Interviewer: The target is a PTS EIIB type-3 domain-containing protein from Bacillota: MKILLACNLGMSTSLLVEKIKEEAKKKNIDAEVDAVPFDKVALSVNQTDILLLGPQVRYLVNKFKDQFGDKIPVIEAMNMSDYALLKADNILRDAMDLYNKKK

The starting antibody Fv is: VH: QVHLVQSGSELKKPGASVKVSCKASGYSIADRRIKWVRQAPGQGLEWMGWISAFFGELAYAQGFTGRFVFSLDTSVDTAFLEISSLKTEDTGIYYCATYVYDDSGGGSGGGDGSTVWGRGTLVTVSS VL: QSVLTQPPSASGTPGQSVNISCSGSSSNIGSNPVYWYQQLPGTAPKLLIYRNNFRQSGVPDRFSGSKSDTSASLAISGLRSEDEADYYCATWDSNGSNMLFGGGTKLTVL

Predicted structure:
Amino acid sequence: MKILLACNLGMSTSLLVEKIKEEAKKKNIDAEVDAVPFDKVALSVNQTDILLLGPQVRYLVNKFKDQFGDKIPVIEAMNMSDYALLKADNILRDAMDLYNKKK
Amino acid sequence: QVHLVQSGSELKKPGASVKVSCKASGYSIADRRIKWVRQAPGQGLEWMGWISAFFGELAYAQGFTGRFVFSLDTSVDTAFLEISSLKTEDTGIYYCATYVYDDSGGGSGGGDGSTVWGRGTLVTVSS
Amino acid sequence: QSVLTQPPSASGTPGQSVNISCSGSSSNIGSNPVYWYQQLPGTAPKLLIYRNNFRQSGVPDRFSGSKSDTSASLAISGLRSEDEADYYCATWDSNGSNMLFGGGTKLTVL
Repeated sequence: MKILLACNLGMSTSLLVEKIKEEAKKKNIDAEVDAVPFDKVALSVNQTDILLLGPQVRYLVNKFKDQFGDKIPVIEAMNMSDYALLKADNILRDAMDLYNKKK
Repeated sequence: QVHLVQSGSELKKPGASVKVSCKASGYSIADRRIKWVRQAPGQGLEWMGWISAFFGELAYAQGFTGRFVFSLDTSVDTAFLEISSLKTEDTGIYYCATYVYDDSGGGSGGGDGSTVWGRGTLVTVSS
Repeated sequence: QSVLTQPPSASGTPGQSVNISCSGSSSNIGSNPVYWYQQLPGTAPKLLIYRNNFRQSGVPDRFSGSKSDTSASLAISGLRSEDEADYYCATWDSNGSNMLFGGGTKLTVL
């Protein structure tokens, strides 16, 4: 499966991606995890199972759901606290709960 | 509820032009990606492409890059398909469609909305 | 003709199961998610399945999708007379910009 983070790219984003990959491996989840700027999501949308928006672009969630909701099963903003504290286990758990609920 | 209301049937001669309209009610077209699909009589669905005001994007499928023009008029929440230099093989039903997210059910994304289709516009090109 | 190959027809009796196949290539089905549309007689198409196996909101769970390599299948269990329709598979082209439709399968419920 593919998990895509859409937020401002930087060292904290790169670190969060690596932490989510580690949590996925720990939980035996076969997941590809990447990050893109929020205005580049369209380039990856056909291959994305879970789109997680950074809290700073939470105001775009409904627009992303309207544009990509027929392509991406899960589109949500990350919890502000979990994002800021790099709680990849919480982020992955919440994303997977939503994804499994769709099936 | 969102409805896509399409313009009525058209009877045209080869070489003429036609402009099919697709009016959204219930939502602003400015937030929509409008898809266009053709169906010739007794045939299958044929993808024509799409247009969106969000990020200012559009795409035409192979075979629709010449005589076919998509446009939007957000002041009247209407998408348009214009076909110039009509040919008899342009005869068919022309559908517009869009995805609508529905948050009334407390959904999280993709599977919580629905795809809305217009009823189609029959364009007949006959000499 | 269509890049995606479907049988032109399928049939079953009420209560039976039926599968509708969709064959493509590595550049389309092999690389992109598959969608299924239902078109009831005289109506516009309706999305049933998106991204291989997710049901659209309001679609009964007797409709299911699957994908393997370069082909896909729509399964309909517990057939009902209202399932009599044309069914189209679809996927994105190699660039991901435009959709390719299968030729369609006319399902008859006898």

Where does it sit?

Designer: On helical patches around target Asn46 and Lys63 to Phe68, the loop from Gly69 to Pro73, and the C-terminal end. Structures and effects on binding are all computed, reflecting a prediction model's assessment of the interface rather than measurement. Numbering is sequential along each chain. Antibody residues are labelled heavy or light; the rest are the target's.

Interviewer: Take heavy F54L, heavy Y101R and light S97T together.

Designer: Heavy Phe54 lies against Lys63 and Gln67, heavy Tyr101 hydrogen-bonds to Lys65 and Asp66, and light Ser97 has no lasting contact. The mutant ranks better and becomes the current lead. The leucine also reaches Phe64, the arginine forms a salt bridge with Asp66, and the threonine grazes Asn46. Charge pairing and hydrophobic fit may both help, though their shares are unknown.

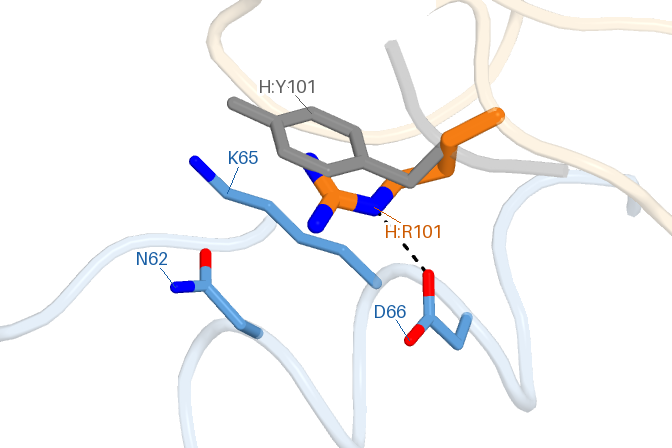
Heavy Y101R near Lys65 and Asp66, with the old side chain gray, the new one orange and target residues blue. Throughout, dashed lines are the polar contacts of just the one model drawn; the description keeps to bonds found in a majority of the models.

Interviewer: What about heavy D31N, heavy L54Y and light R51K?

Designer: Heavy Asp31 pairs with Lys63, and heavy Leu54 touches Lys63, Phe64 and Gln67. Light Arg51, in CDR-L2, pairs with Asp49 and hydrogen-bonds to the backbone from Asn46 to Thr48. Predicted affinity falls. The asparagine gives up the salt bridge, the tyrosine misses Phe64, and the lysine keeps Asp49 but loses the Gln47 bond. Any of these could contribute.

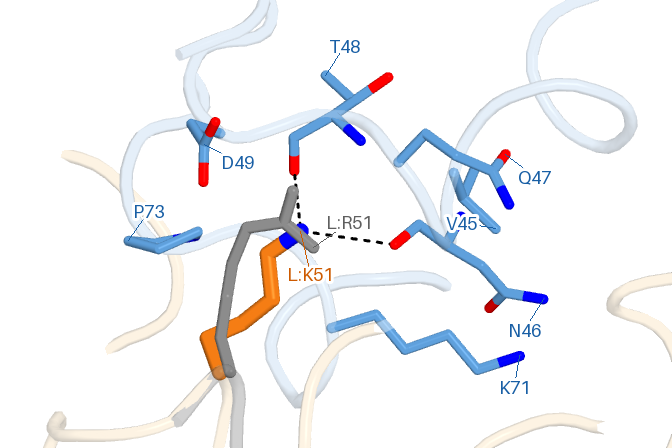
Light R51K beside Asn46 to Asp49.

Interviewer: And heavy Y99R alone?

Designer: Heavy Tyr99, in CDR-H3, rests on Asp66, Gly69 and Asp70. This ranks far worse, with no reliable placement on the target. Nearby acids might seem to invite arginine, but the flat ring's packing probably matters more.

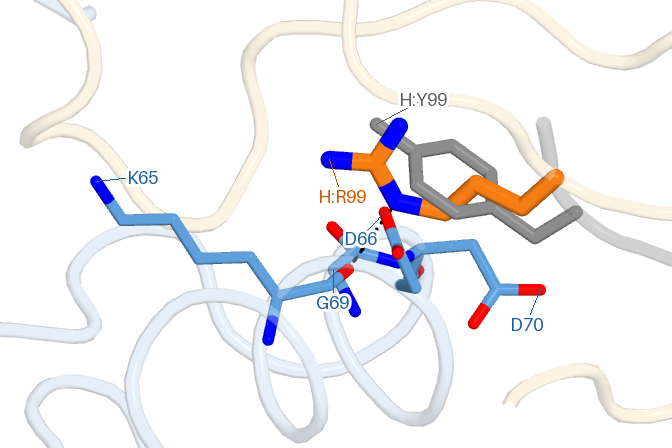
Heavy Y99R near Asp66, Gly69 and Asp70.

Interviewer: What does heavy G110A do?

Designer: Heavy Gly110 makes backbone hydrogen bonds with Ile72, Pro73 and Lys102. Predicted affinity falls sharply. Alanine keeps the Pro73 and Lys102 bonds but loses Ile72. The loop may need glycine's small size or backbone freedom here.

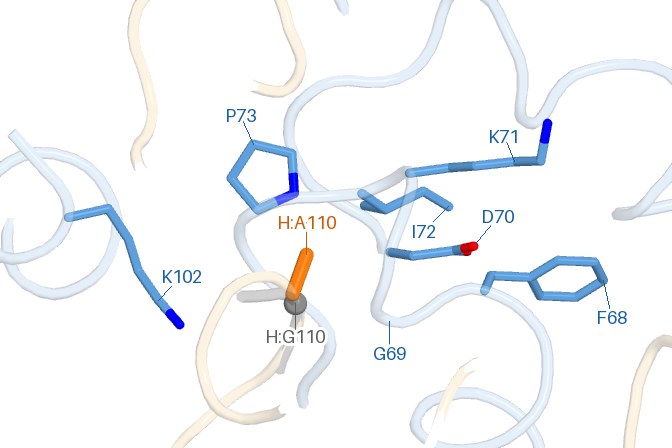
Heavy G110A beside Ile72, Pro73 and Lys102.

Interviewer: How about heavy E57Q, heavy D112N and light N53F?

Designer: Heavy Glu57 skims Asp39 and Ala42, heavy Asp112 pairs with Lys102, and light Asn53 brushes Lys103. Together they rank better, giving a new current lead. The glutamine bonds to Asp39's backbone and the phenylalanine lies against Lys103, while the Lys102 salt bridge disappears. Removing a negative charge near Asp39 and covering a lysine's hydrocarbon stem may outweigh that loss.

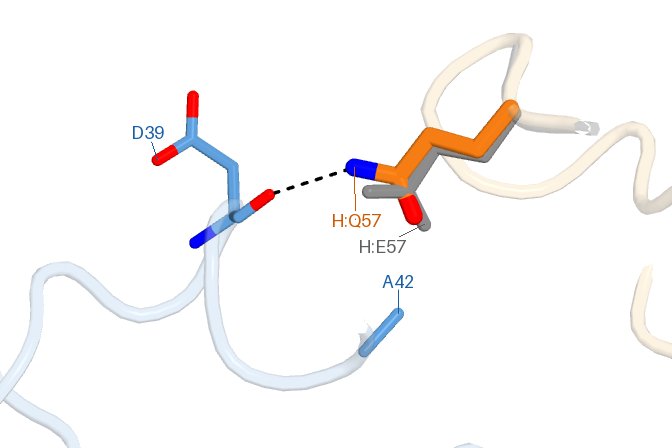
Heavy E57Q near Asp39 and Ala42.

Interviewer: Light F54L?

Designer: Light Phe54 covers Pro73, Lys102, Lys103 and the target's Tyr99. The mutant ranks worse. Leucine retains only Pro73 and Lys102, and light Arg51 loses its bonds to Asn46 and Gln47. The broader ring probably spans this patch better.

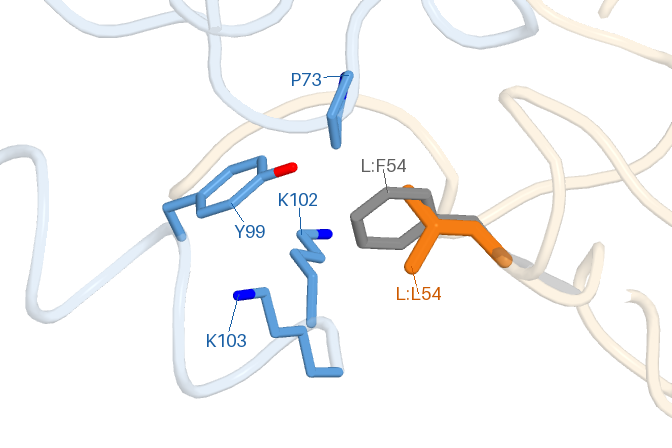
Light F54L with target Pro73, Tyr99, Lys102 and Lys103.

Interviewer: Consider heavy Y99P, heavy G109D and light R51L.

Designer: Heavy Tyr99 sits on Asp66, Gly69 and Asp70, heavy Gly109 lightly touches Lys65, Pro73 to Ile75 and Lys102, and light Arg51 holds Asn46 to Asp49. Predicted affinity falls steeply, and no dependable complex emerges. Losing the ring or the arginine's polar bonds could explain it, but neither is isolated.

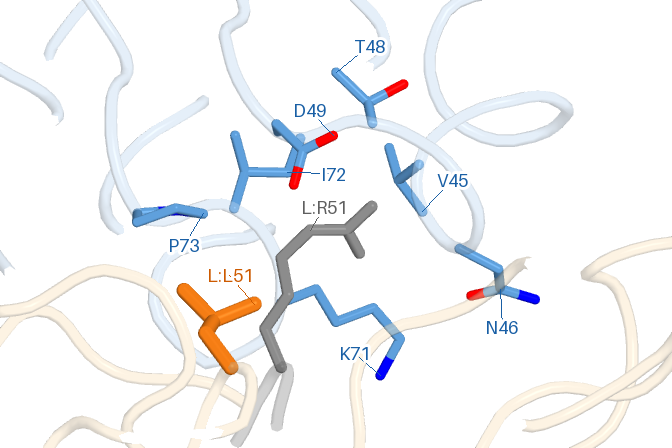
Light R51L laid onto the earlier pose, near Asn46, Thr48 and Asp49.

Interviewer: What happens with light Y35R?

Designer: Light Tyr35, in CDR-L1, just grazes Asp70 and Lys71. The replacement ranks worse. Arginine gains a salt bridge with Asp70 but sits close to positive Lys71, and light Arg51 loses its bonds to Asn46 and Thr48. Repulsion and that disturbance likely outweigh the new pair.

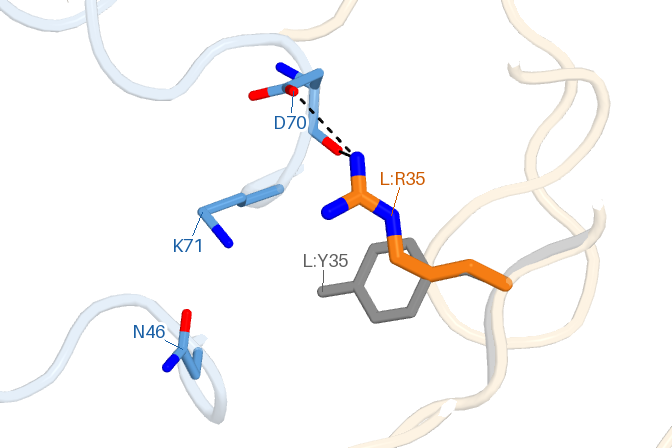
Light Y35R beside Asp70 and Lys71.

Interviewer: And heavy L54S, heavy Y99K and light R51I?

Designer: Heavy Leu54 contacts Lys63, Phe64 and Gln67, heavy Tyr99 the surface around Gly69, and light Arg51 the Asp49 region. This mutant ranks much worse, and its position is uncertain. It removes hydrophobic packing, an aromatic ring and a salt bridge at once, so the cause cannot be narrowed down.

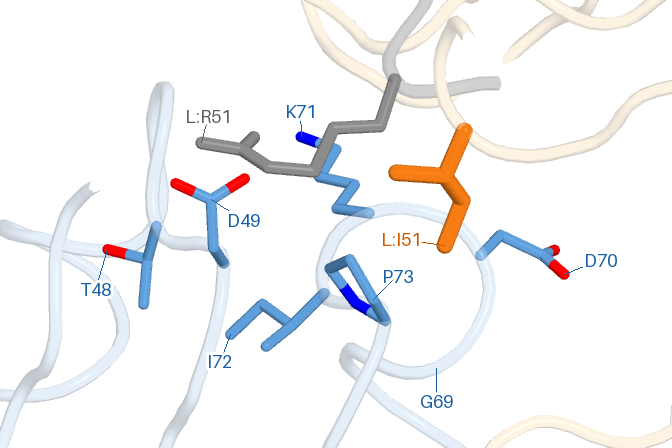
Light R51I near Thr48, Asp49 and Pro73.

Interviewer: What of heavy R33V, heavy G109Y and light P33K?

Designer: Heavy Arg33 leans on Phe68, heavy Gly109 passes close to Pro73 through Ile75, and light Pro33 brushes Asn46 and Gln47. There is a large fall in predicted affinity. The valine meets Gln67, the tyrosine Leu98 and Lys101, and the lysine grazes Asp49. Heavy Gly110 and Gly111 lose backbone bonds to Pro73 and Gly69, suggesting that the bulky tyrosine may displace CDR-H3.

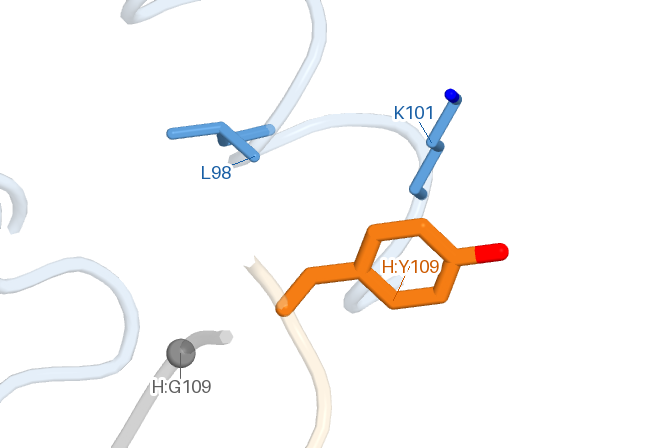
Heavy G109Y near Leu98 and Lys101, with the old binder laid onto the new pose.

Interviewer: Take heavy D31H, heavy F55L and light W92M.

Designer: Heavy Asp31 pairs with Lys63, heavy Phe55 nestles against Phe38, Asp39, Leu60 and Phe64, and light Trp92 touches Asn46. The ranking is essentially unchanged, so the current lead stays. Histidine still touches Lys63 without the salt bridge, leucine shifts to Ala42, Gln67 and Phe68, and methionine keeps Asn46. These positions may be tolerant, or gains and losses may cancel.

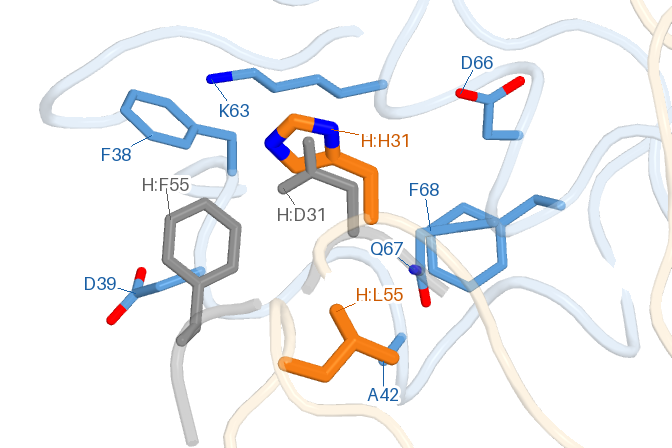
Heavy F55L and heavy D31H near Phe38, Ala42, Lys63 and Gln67.

Interviewer: How do heavy Y99I, heavy S108D and light S31G fare?

Designer: Heavy Tyr99 covers Asp66, Gly69 and Asp70. Heavy Ser108 only skims Glu76, Leu98 and Lys102, as light Ser31 does Gln47. They rank far worse, without a trustworthy pose. Branched isoleucine may be a poor substitute for a flat ring, though an aspartate near Glu76 could also hurt.

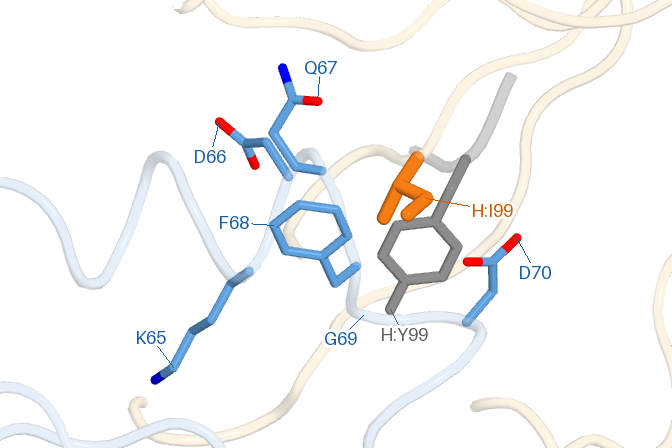
Heavy Y99I beside Asp66, Gly69 and Asp70.

Interviewer: And heavy Y99E by itself?

Designer: The tyrosine again starts against Asp66, Gly69 and Asp70. Predicted affinity falls a long way, and the placement is unreliable. Glutamate could repel those acids, but since arginine fares badly too, the missing ring is the likelier common cause.

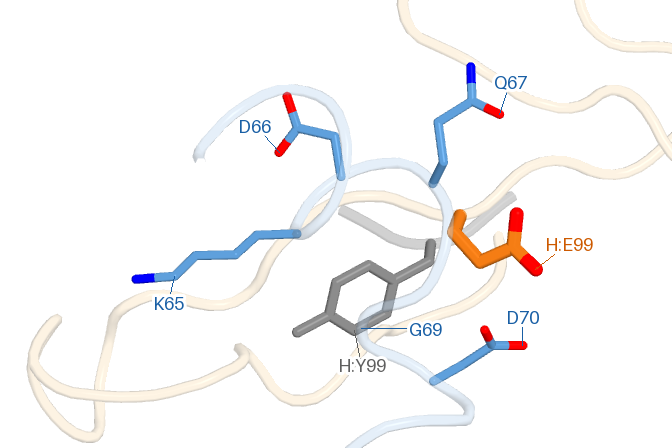
Heavy Y99E near Asp66, Gly69 and Asp70.

Interviewer: What about light N95S?

Designer: Light Asn95, in CDR-L3, makes no persistent target contact. Predicted affinity rises, and this becomes the current lead. Serine makes none either, although light Tyr35 now rests on Lys71. The effect may be indirect; the contacts do not really explain it.

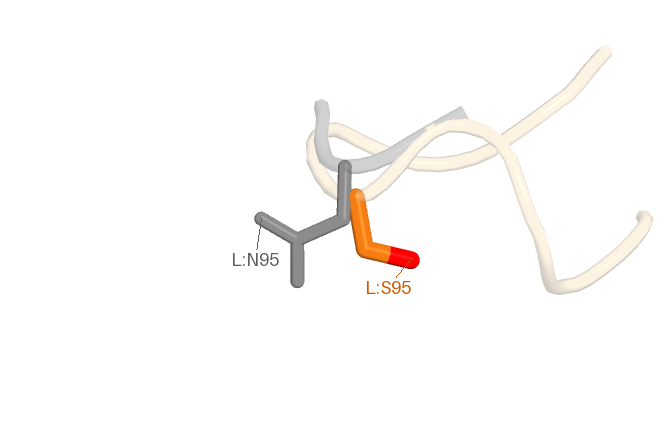
Light N95S, with no target residue close enough to draw.

Interviewer: And heavy G105S, heavy S108H and light R51P?

Designer: Heavy Gly105 grazes Asn62, heavy Ser108 bonds to Lys65 through backbone, and light Arg51 grips Asn46, Thr48 and Asp49. The combination ranks much worse. The new serine and proline have no stable contacts, and the histidine moves to Leu98. Losing the arginine's network is a plausible cause, though CDR-H3 changes too.

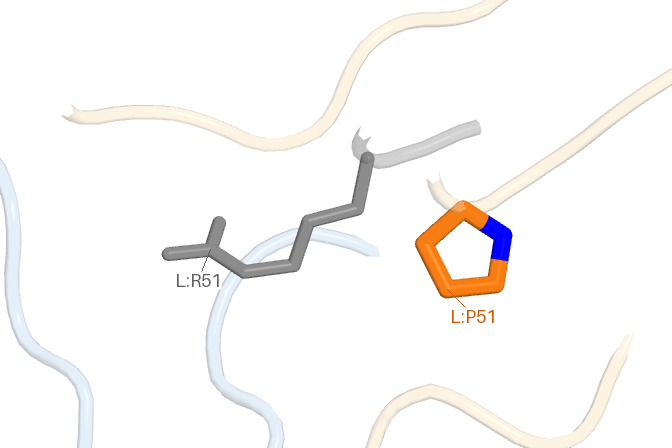
Light R51P, with the old binder laid onto the new pose and no target residue close enough to draw.

Interviewer: Which design comes out on top?

Designer: The one carrying heavy F54L, E57Q, Y101R and D112N with light N53F, N95S and S97T. It ranks far better than the start, with a confidently predicted interface: VH: QVHLVQSGSELKKPGASVKVSCKASGYSIADRRIKWVRQAPGQGLEWMGWISALFGQLAYAQGFTGRFVFSLDTSVDTAFLEISSLKTEDTGIYYCATYVRDDSGGGSGGGNGSTVWGRGTLVTVSS VL: QSVLTQPPSASGTPGQSVNISCSGSSSNIGSNPVYWYQQLPGTAPKLLIYRNFFRQSGVPDRFSGSKSDTSASLAISGLRSEDEADYYCATWDSSGTNMLFGGGTKLTVL

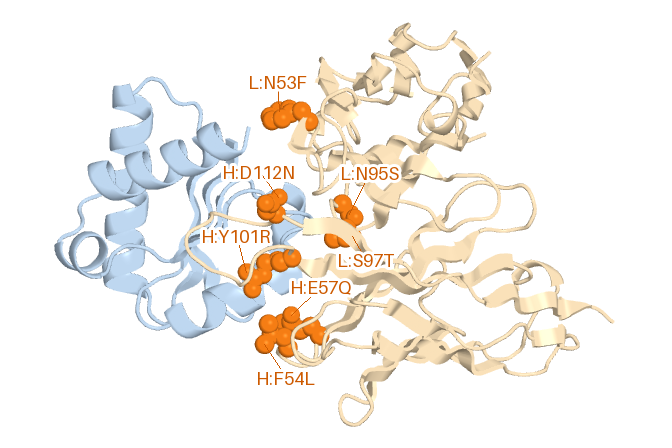
The final complex, target pale blue and binder pale orange, with changed side chains as orange spheres.

Interviewer: So what does this target want?

Designer: Single mutations give the clearest evidence. The predictions favor tyrosine at heavy 99 against Asp66, Gly69 and Asp70, glycine at heavy 110 beside Pro73, and phenylalanine at light 54 across the C-terminal patch. Light 95 does better as serine, for unclear reasons.

Combined mutations suggest keeping arginine at light 51 for Asp49 and the neighboring backbone. They also support leucine at heavy 54 by Phe64, glutamine at heavy 57 by Asp39, arginine at heavy 101 for Asp66, and an aromatic at light 53 on Lys103.

The predictions argue against trading the ring at heavy 99 for a charge, adding bulk to CDR-H3's glycine-rich stretch, or reaching for Asp70 with an arginine at light 35, where Lys71 lies close by.